The target was a DUF2007 domain-containing protein from Gammaproteobacteria, possibly just one domain of it.

Target sequence: MKPVYHPQNTIEAHLIRGMLAQQGIECVIQGEYLQGGLGELPMAGTLAVLVSENTFDSAREIIASYEQSLLA

Starting nanobody (VHH), numbered sequentially like the target: QVQLQESGGGLVQPGGSLRLSCAASGSIFIPDLMGWYRQVPGKERELVATITSDGTTYFADSARGRFTISRGNAKNTVYLQMNNLKPEDTAVYYCWSWNSEDDPGPTWGQGTQVTVSS

The predicted pose of the binder on its target:
């Protein structure tokens, strides 16, 4: 599994997952883990979308198109 | 080429409701993924809500519990129902879509103004 994108928040993470799923690319959203020990201060900016090595290049093409639309 | 047309913006009092509409046209394919961003002057665009063709929805924390998003399958239209509106919801709301087939990539609407003032 390799990180393909680092979303700013969970809604963007699920947006990316939706775009990848339309092309049959499964992914894992990593990084919502720090709530228990730091309960008063959520840890934004630690999210990552991970895909298999086999699908990384296809996922990057989709992500690049998305990033261009945002002027990233 | 897909085109998006927003409607339903306007002026509303705090606690009020508005329903935004976004109609997709210009393609024989219904966009698989649609949603709404908003932008307050001087700030970055903020993702508000998304919906897939199968009806799965996601919301920003600021919209959770107050907004709903729905899709009119036969009309290529997405609706954002905004309830219990607050002055902080004042922004230009942009419809957004992602197309995977006919014209792959993102499409943006022109935006509709929502103003919540006491």
């Amino acid at each position: 599994m390799k990180p393909v994108y680092h979303p700013q928040n969970t809604i963007e993470a699920h947006l990316i997952r939706g775009m990848l799923a339309q092309q049959g690319i499964e992914c894992v959203i990593q990084g919502e883990y720090l709530q228990g020990g730091l309960g008063e201060l959520p840890m934004a900016g630690t999210l990552a979308v991970l895909v298999s090595e086999n699908t990384f290049d296809s996922a990057r093409e989709i992500i690049a198109s998305y990033e261009q639309s945002l002027l990233a | 080429q897909v085109q998006l047309q927003e409607s339903g913006g306007g002026l509303v009092q705090p606690g009020g409701s508005l329903r935004l509409s976004c109609a997709a046209s210009g393609s024989i394919f219904i966009p698989d993924l649609m949603g709404w961003y908003r932008q307050v002057p001087g700030k970055e665009r903020e993702l508000v809500a998304t919906i897939t063709s199968d009806g799965t929805t996601y919301f920003a924390d600021s919209a959770r519990g107050r907004f709903t998003i729905s899709r009119g399958n036969a009309k290529n239209t997405v609706y954002l129902q905004m309830n219990n509106l607050k002055p902080e919801d004042t922004a230009v709301y942009y419809c957004w879509s992602w197309n995977s087939e006919d014209d792959p990539g993102p499409t943006w609407g022109q935006g509709t103004q929502v103003t919540v003032s006491s």

Nothing was measured in a laboratory: every structure and every outcome here was a computational prediction.

Predicted affinity for the target after G55D was essentially unchanged. Neither the binder's glycine nor the aspartate that replaced it made steady contact with the target, so this CDR2 position probably had room for a charge without any partner to reward it. The starting design remained the incumbent, the best design so far.

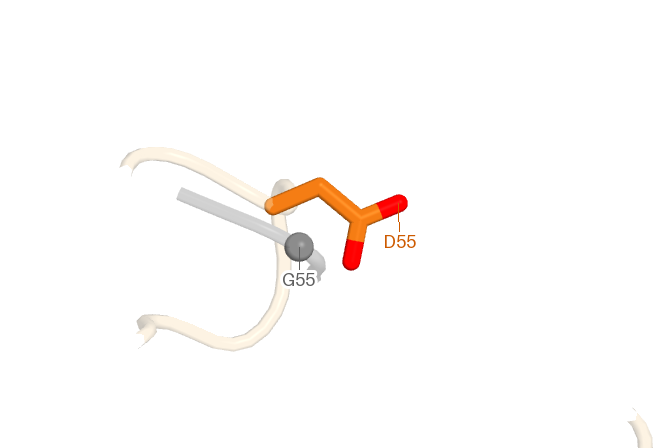
G55D, with no target residue near enough to draw; close-ups show the old side chain in gray, the new in orange and target residues in blue. Only one of the repeated predictions is pictured each time, with dashes for its possible hydrogen bonds; the description keeps to bonds found in a majority of the models.

Versus the incumbent, E101P+P104R was predicted to bind about equally well. Neither CDR3 position had engaged the target steadily before. Now P101 grazed target Q23 and R104 grazed target S65, while binder D32 gained a hydrogen bond to target Q22. Such exposed polar contacts compete with water, which may be why they added so little. Neither edit was kept.

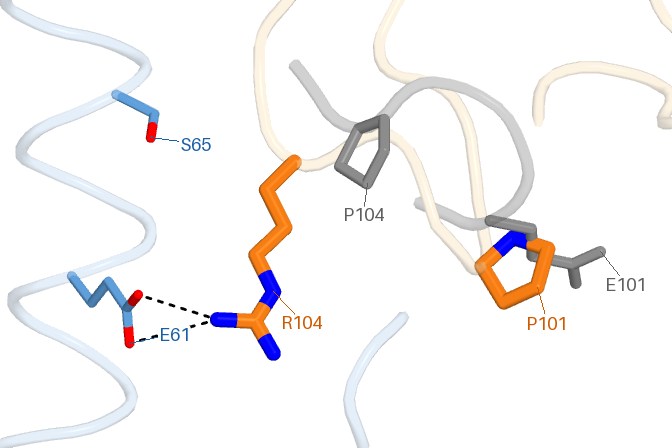
E101P+P104R, with target E61 and S65.

Swapping in Y58T gave a weaker binder in the model. The CDR2 tyrosine had rested against target I11 and H14, and with threonine the complex could not be placed reliably. A short side chain presumably could not supply the reach and broad surface of the aromatic ring. Y58 stayed.

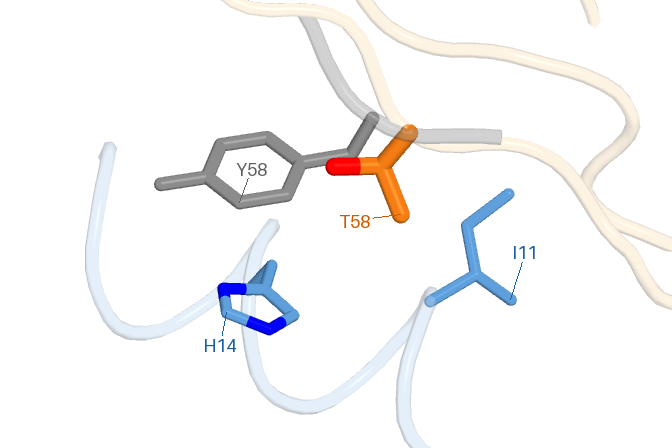
Y58T, with target I11 and H14.

Computed affinity after L33M+Y58F was reduced. Binder L33, in CDR1, had lain against target G18, M19 and Q22, and Y58 against target I11 and H14. The variant had no trustworthy binding arrangement. Methionine is more flexible than leucine, and phenylalanine lacks tyrosine's hydroxyl, but the loss could not be assigned to either edit. Both were dropped.

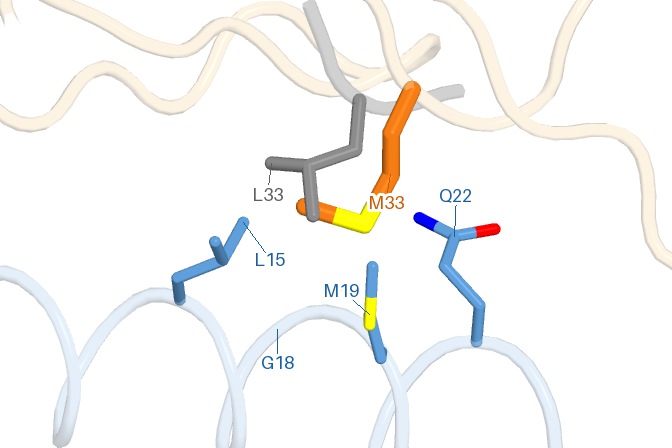
L33M from the L33M+Y58F variant, with target L15, G18, M19 and Q22.

Compared with the incumbent, L33F was expected to bind about as well. The binder, however, sat differently on the target. Where leucine had met target G18, M19 and Q22, phenylalanine met I11, H14 and L15. The larger ring seemed to be accommodated through this shift, exchanging one patch for another without net gain. Leucine was retained.

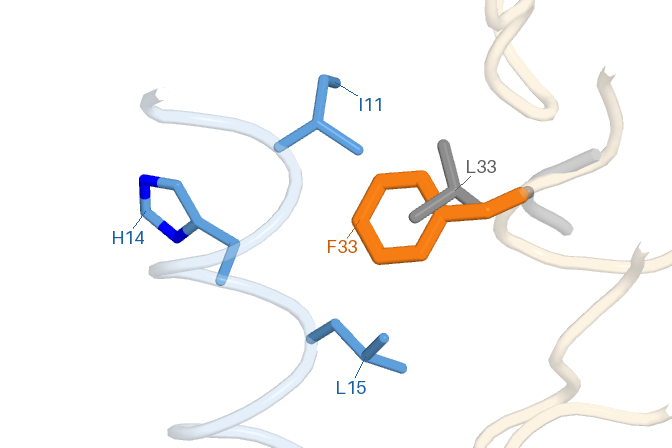
L33F, with target I11, H14 and L15 and the old binder laid onto the new pose.

With D102L swapped in, the design ended up a stronger predicted binder. Neither aspartate nor leucine at this CDR3 position held a steady target contact, and the differences appeared elsewhere. Binder W98 left target I62 and Y66 and gained Q22, while binder W108 formed a hydrogen bond to the backbone of target S69. Removing the charge may have changed how the loop settled, though the contacts did not establish a cause. This variant became the incumbent.

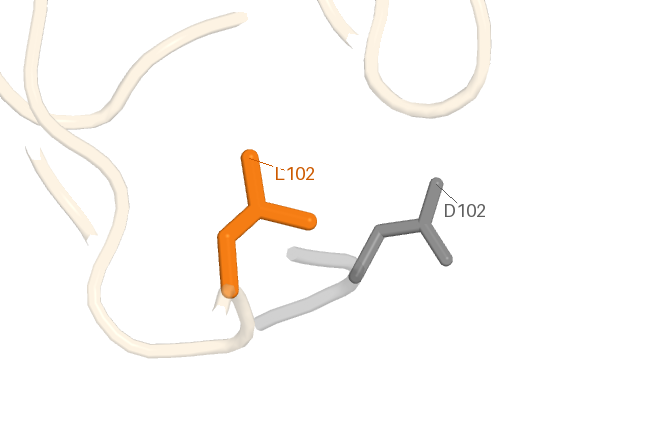
D102L, with the old binder laid onto the new pose and no target residue near enough to draw.

Modelled affinity after L33F+W98L was sharply reduced. In the incumbent, L33 had covered target G18 and M19, and CDR3 residue W98 had covered target M19 and Q22. With both replaced, no dependable complex emerged. Since L33F alone had been tolerated, loss of the broad tryptophan ring was the likelier cause, although that earlier variant had lacked D102L. The pair was discarded.

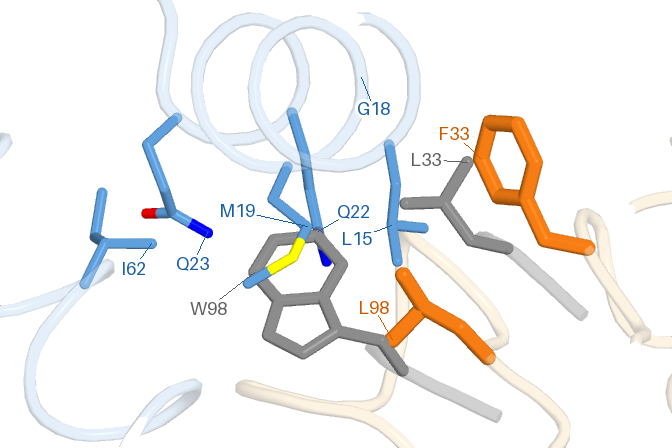
L33F+W98L, with target L15, G18, M19, Q22, Q23 and I62.

Against the incumbent, T56G was predicted to bind worse. Position 56 in CDR2 had no lasting target contact with either residue, yet binder W96 lost its contact with target M19. Glycine makes a backbone more flexible, so a looser loop was one possible explanation, but the contacts did not show how the effect arose. T56 was retained.

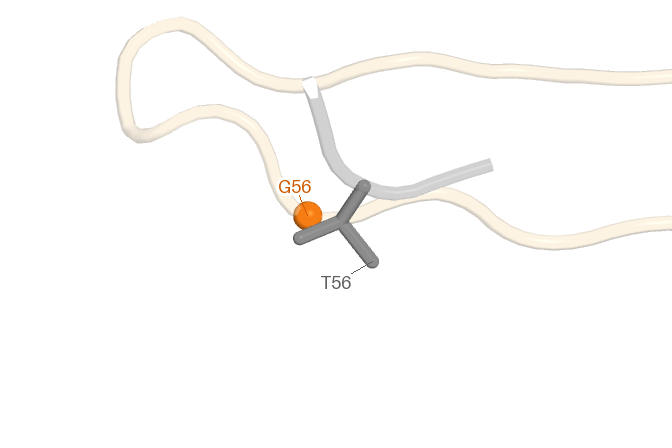
T56G, with no target residue near enough to draw.

Introducing G105Y left a far weaker binder in the prediction. The CDR3 glycine had only brushed target S65, and the tyrosine variant could not be positioned with confidence. A bulky ring may have crowded the nearby target helix or distorted the loop. A residue with very little contact could evidently still be sensitive to size. The edit was not adopted.

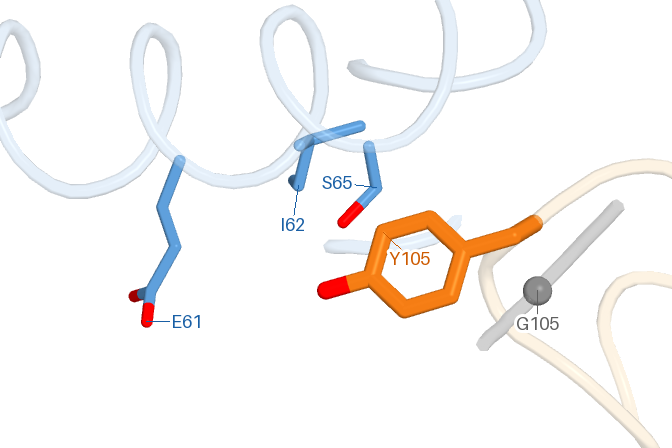
G105Y, with target E61, I62 and S65.

Predicted affinity after L33A fell steeply. Leucine had fitted against target G18 and M19, whereas the alanine variant had no well-defined placement. Glycine in a helix leaves a shallow hollow that a partner's side chain can fill, and alanine's methyl group was probably too small to fill it or reach the neighboring methionine. The incumbent stood.

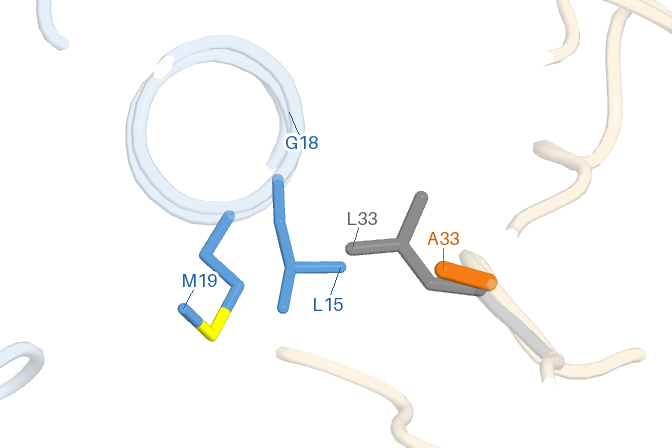
L33A, with target L15, G18 and M19 and the variant laid onto the earlier design's pose.

Versus the incumbent, D32S+W96L was computed to bind far worse. Binder D32 in CDR1 had leaned on target Q22, while W96 in CDR3 had spanned target L15, M19 and Y66. The model found no convincing arrangement for the variant. Shrinking a ring that bridged two helical stretches of the target was a plausible cause, but neither edit was tried alone. Both were set aside.

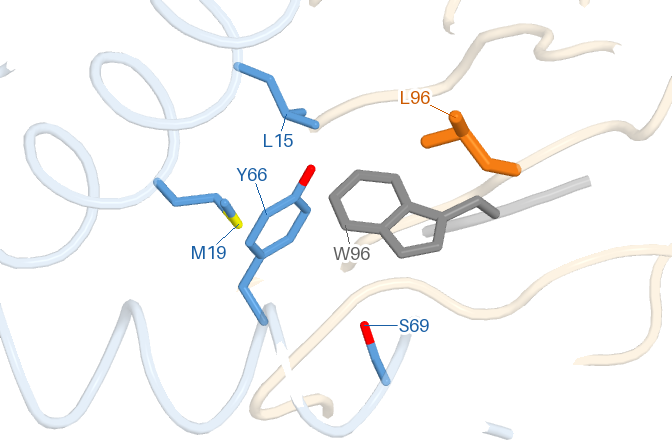
W96L from the D32S+W96L variant, with target L15, M19, Y66 and S69.

Swapping in S100A+P106L produced a stronger binder in the model. In CDR3, S100 had contacted target Q23 and hydrogen-bonded to it through the backbone, whereas A100 only skimmed Q22 and Q23. Binder P106 had rested on target S69. L106 instead reached target M19 and Y66, both of which binder W96 gave up, and made a backbone hydrogen bond to S69.

Leucine offers a longer nonpolar side chain than proline and also frees a backbone NH. Those features may have outweighed the lost bond to Q23, though the edits were not separated. Both were carried into the new incumbent.

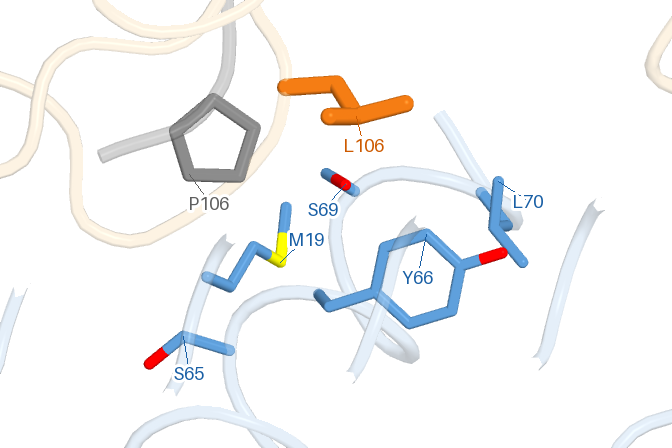
P106L from the S100A+P106L variant, with target M19, S65, Y66, S69 and L70.

Computed affinity after L33V+P104K was reduced. Binder L33 had contacted target M19, but the shorter valine made only glancing contact with L15. Binder P104 had lightly met target I62, S65 and Y66, and lysine kept just the touch on S65. Binder Y58 also lost target I11, and L106 lost target M19. Thinner nonpolar packing could account for the decline, with either edit contributing. Neither was kept.

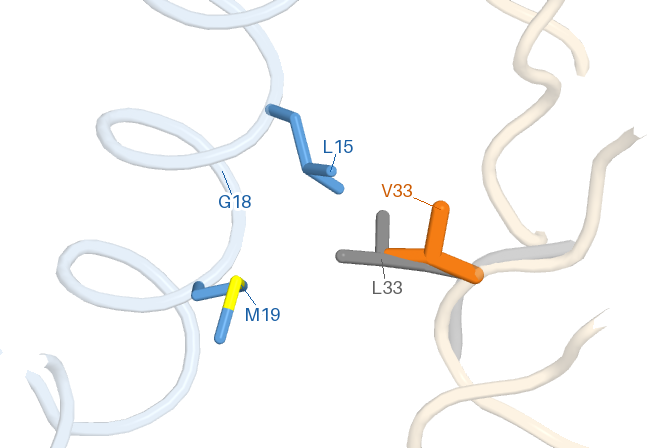
L33V from the L33V+P104K variant, with target L15, G18 and M19.

Relative to the incumbent, L33I was predicted to bind better. Leucine had by then been contacting only target M19, while isoleucine fitted against L15, G18 and M19, although binder L106 lost its own contact with M19. The two side chains are the same size, so the gain probably came from shape. Isoleucine branches next to the backbone, as valine does, but its extra carbon may have let it fill the hollow at G18. This variant became the incumbent.

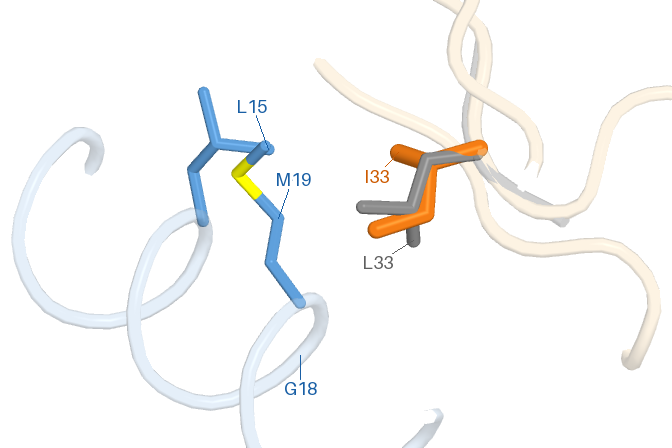
L33I, with target L15, G18 and M19.

With A100L+L106P swapped in, the design ended up a much weaker predicted binder. L100 pressed against target M19, Q22 and Q23, where alanine had merely grazed the glutamines. P106 contacted target Y66 and S69 but lacked leucine's backbone hydrogen bond to S69. Binder W96 regained target M19 and Y66, and W98 regained I62. Meanwhile, binder I33 lost target G18, T50 lost I11 and W98 lost Q22.

The new contacts evidently did not compensate. The missing hydrogen bond, or displacement by the larger residue at 100, could each have mattered. The incumbent kept A100 and L106.

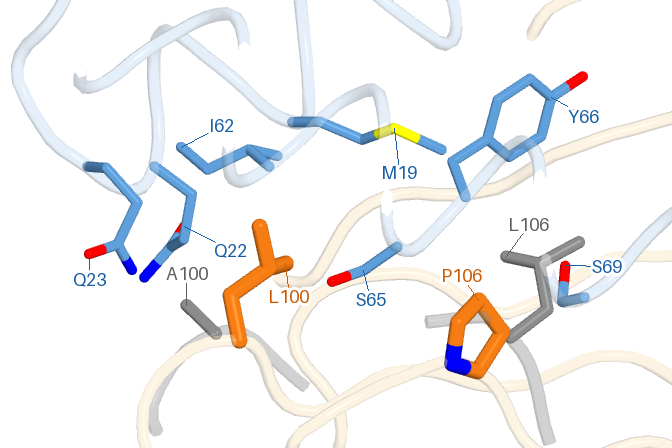
A100L+L106P, with target M19, Q22, Q23, I62, S65, Y66 and S69.

Modelled affinity after G105N was about the same. Glycine had lightly touched target S65, Y66 and S69, and asparagine did likewise with S65, Q68 and S69, while binder L106 added side-by-side contact with S69. A modest polar residue apparently fitted at this edge, unlike the tyrosine tried on an earlier incumbent, but offered no advantage. G105 stayed.

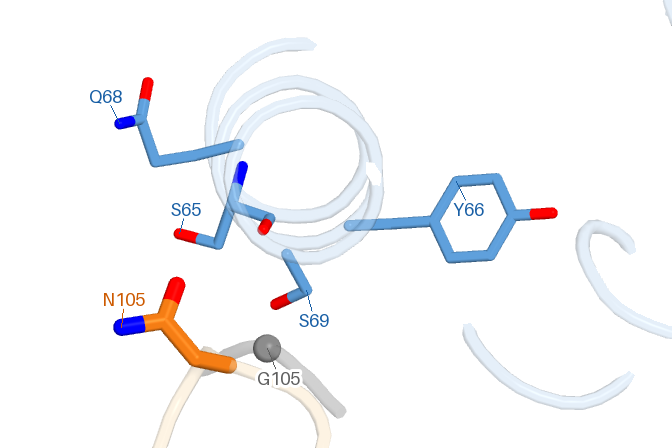
G105N, with target S65, Y66, Q68 and S69.

The best design overall carried L33I+S100A+D102L+P106L. It was predicted to bind far better than the starting nanobody, with moderate confidence in the modelled interface.

Final sequence: QVQLQESGGGLVQPGGSLRLSCAASGSIFIPDIMGWYRQVPGKERELVATITSDGTTYFADSARGRFTISRGNAKNTVYLQMNNLKPEDTAVYYCWSWNAELDPGLTWGQGTQVTVSS

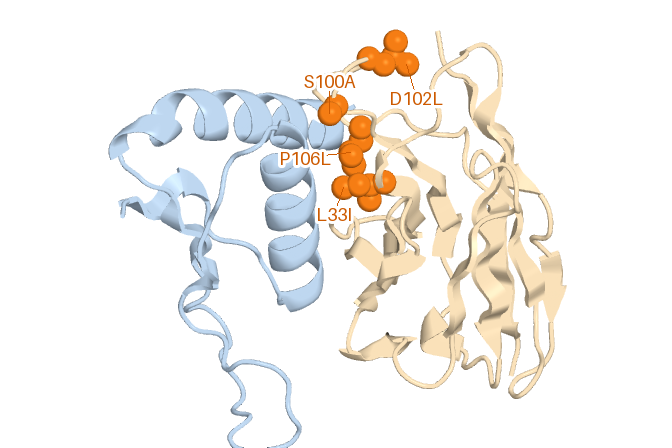
The whole final complex, with the target in pale blue, the binder in pale orange and side chains that differ from the start as orange spheres.

The predictions favored a binder that covered the target's helical face from I11 to Q22 with fitted nonpolar side chains. At binder position 33, isoleucine did best against target L15, G18 and M19, while alanine did badly and phenylalanine shifted the pose without benefit. The large aromatics also appeared worth preserving: Y58 against target I11 and H14, W96 against L15, and W98 against M19 and Q22, although the tryptophans were only replaced alongside other edits. Binder L47 and T50 added cover around target I11, and D32 met Q22.

On the other helical stretch, the model favored nonpolar packing supported by hydrogen bonds. Binder L106 lay against target Y66 and bonded through the backbone to S69. Framework residues Y37 and W108 both contacted target L70, with Y37 hydrogen-bonding to Y66 and W108 to the S69 backbone. The favored CDR3 paired leucine at 106 with a small alanine at 100, and had leucine rather than aspartate at the noncontacting position 102.

The predictions argued against shrinking the main contact residues, placing a bulky ring at binder position 105, introducing glycine at 56, or combining leucine at 100 with proline at 106. Variants that added charged or polar side chains at the margins brought no predicted gain.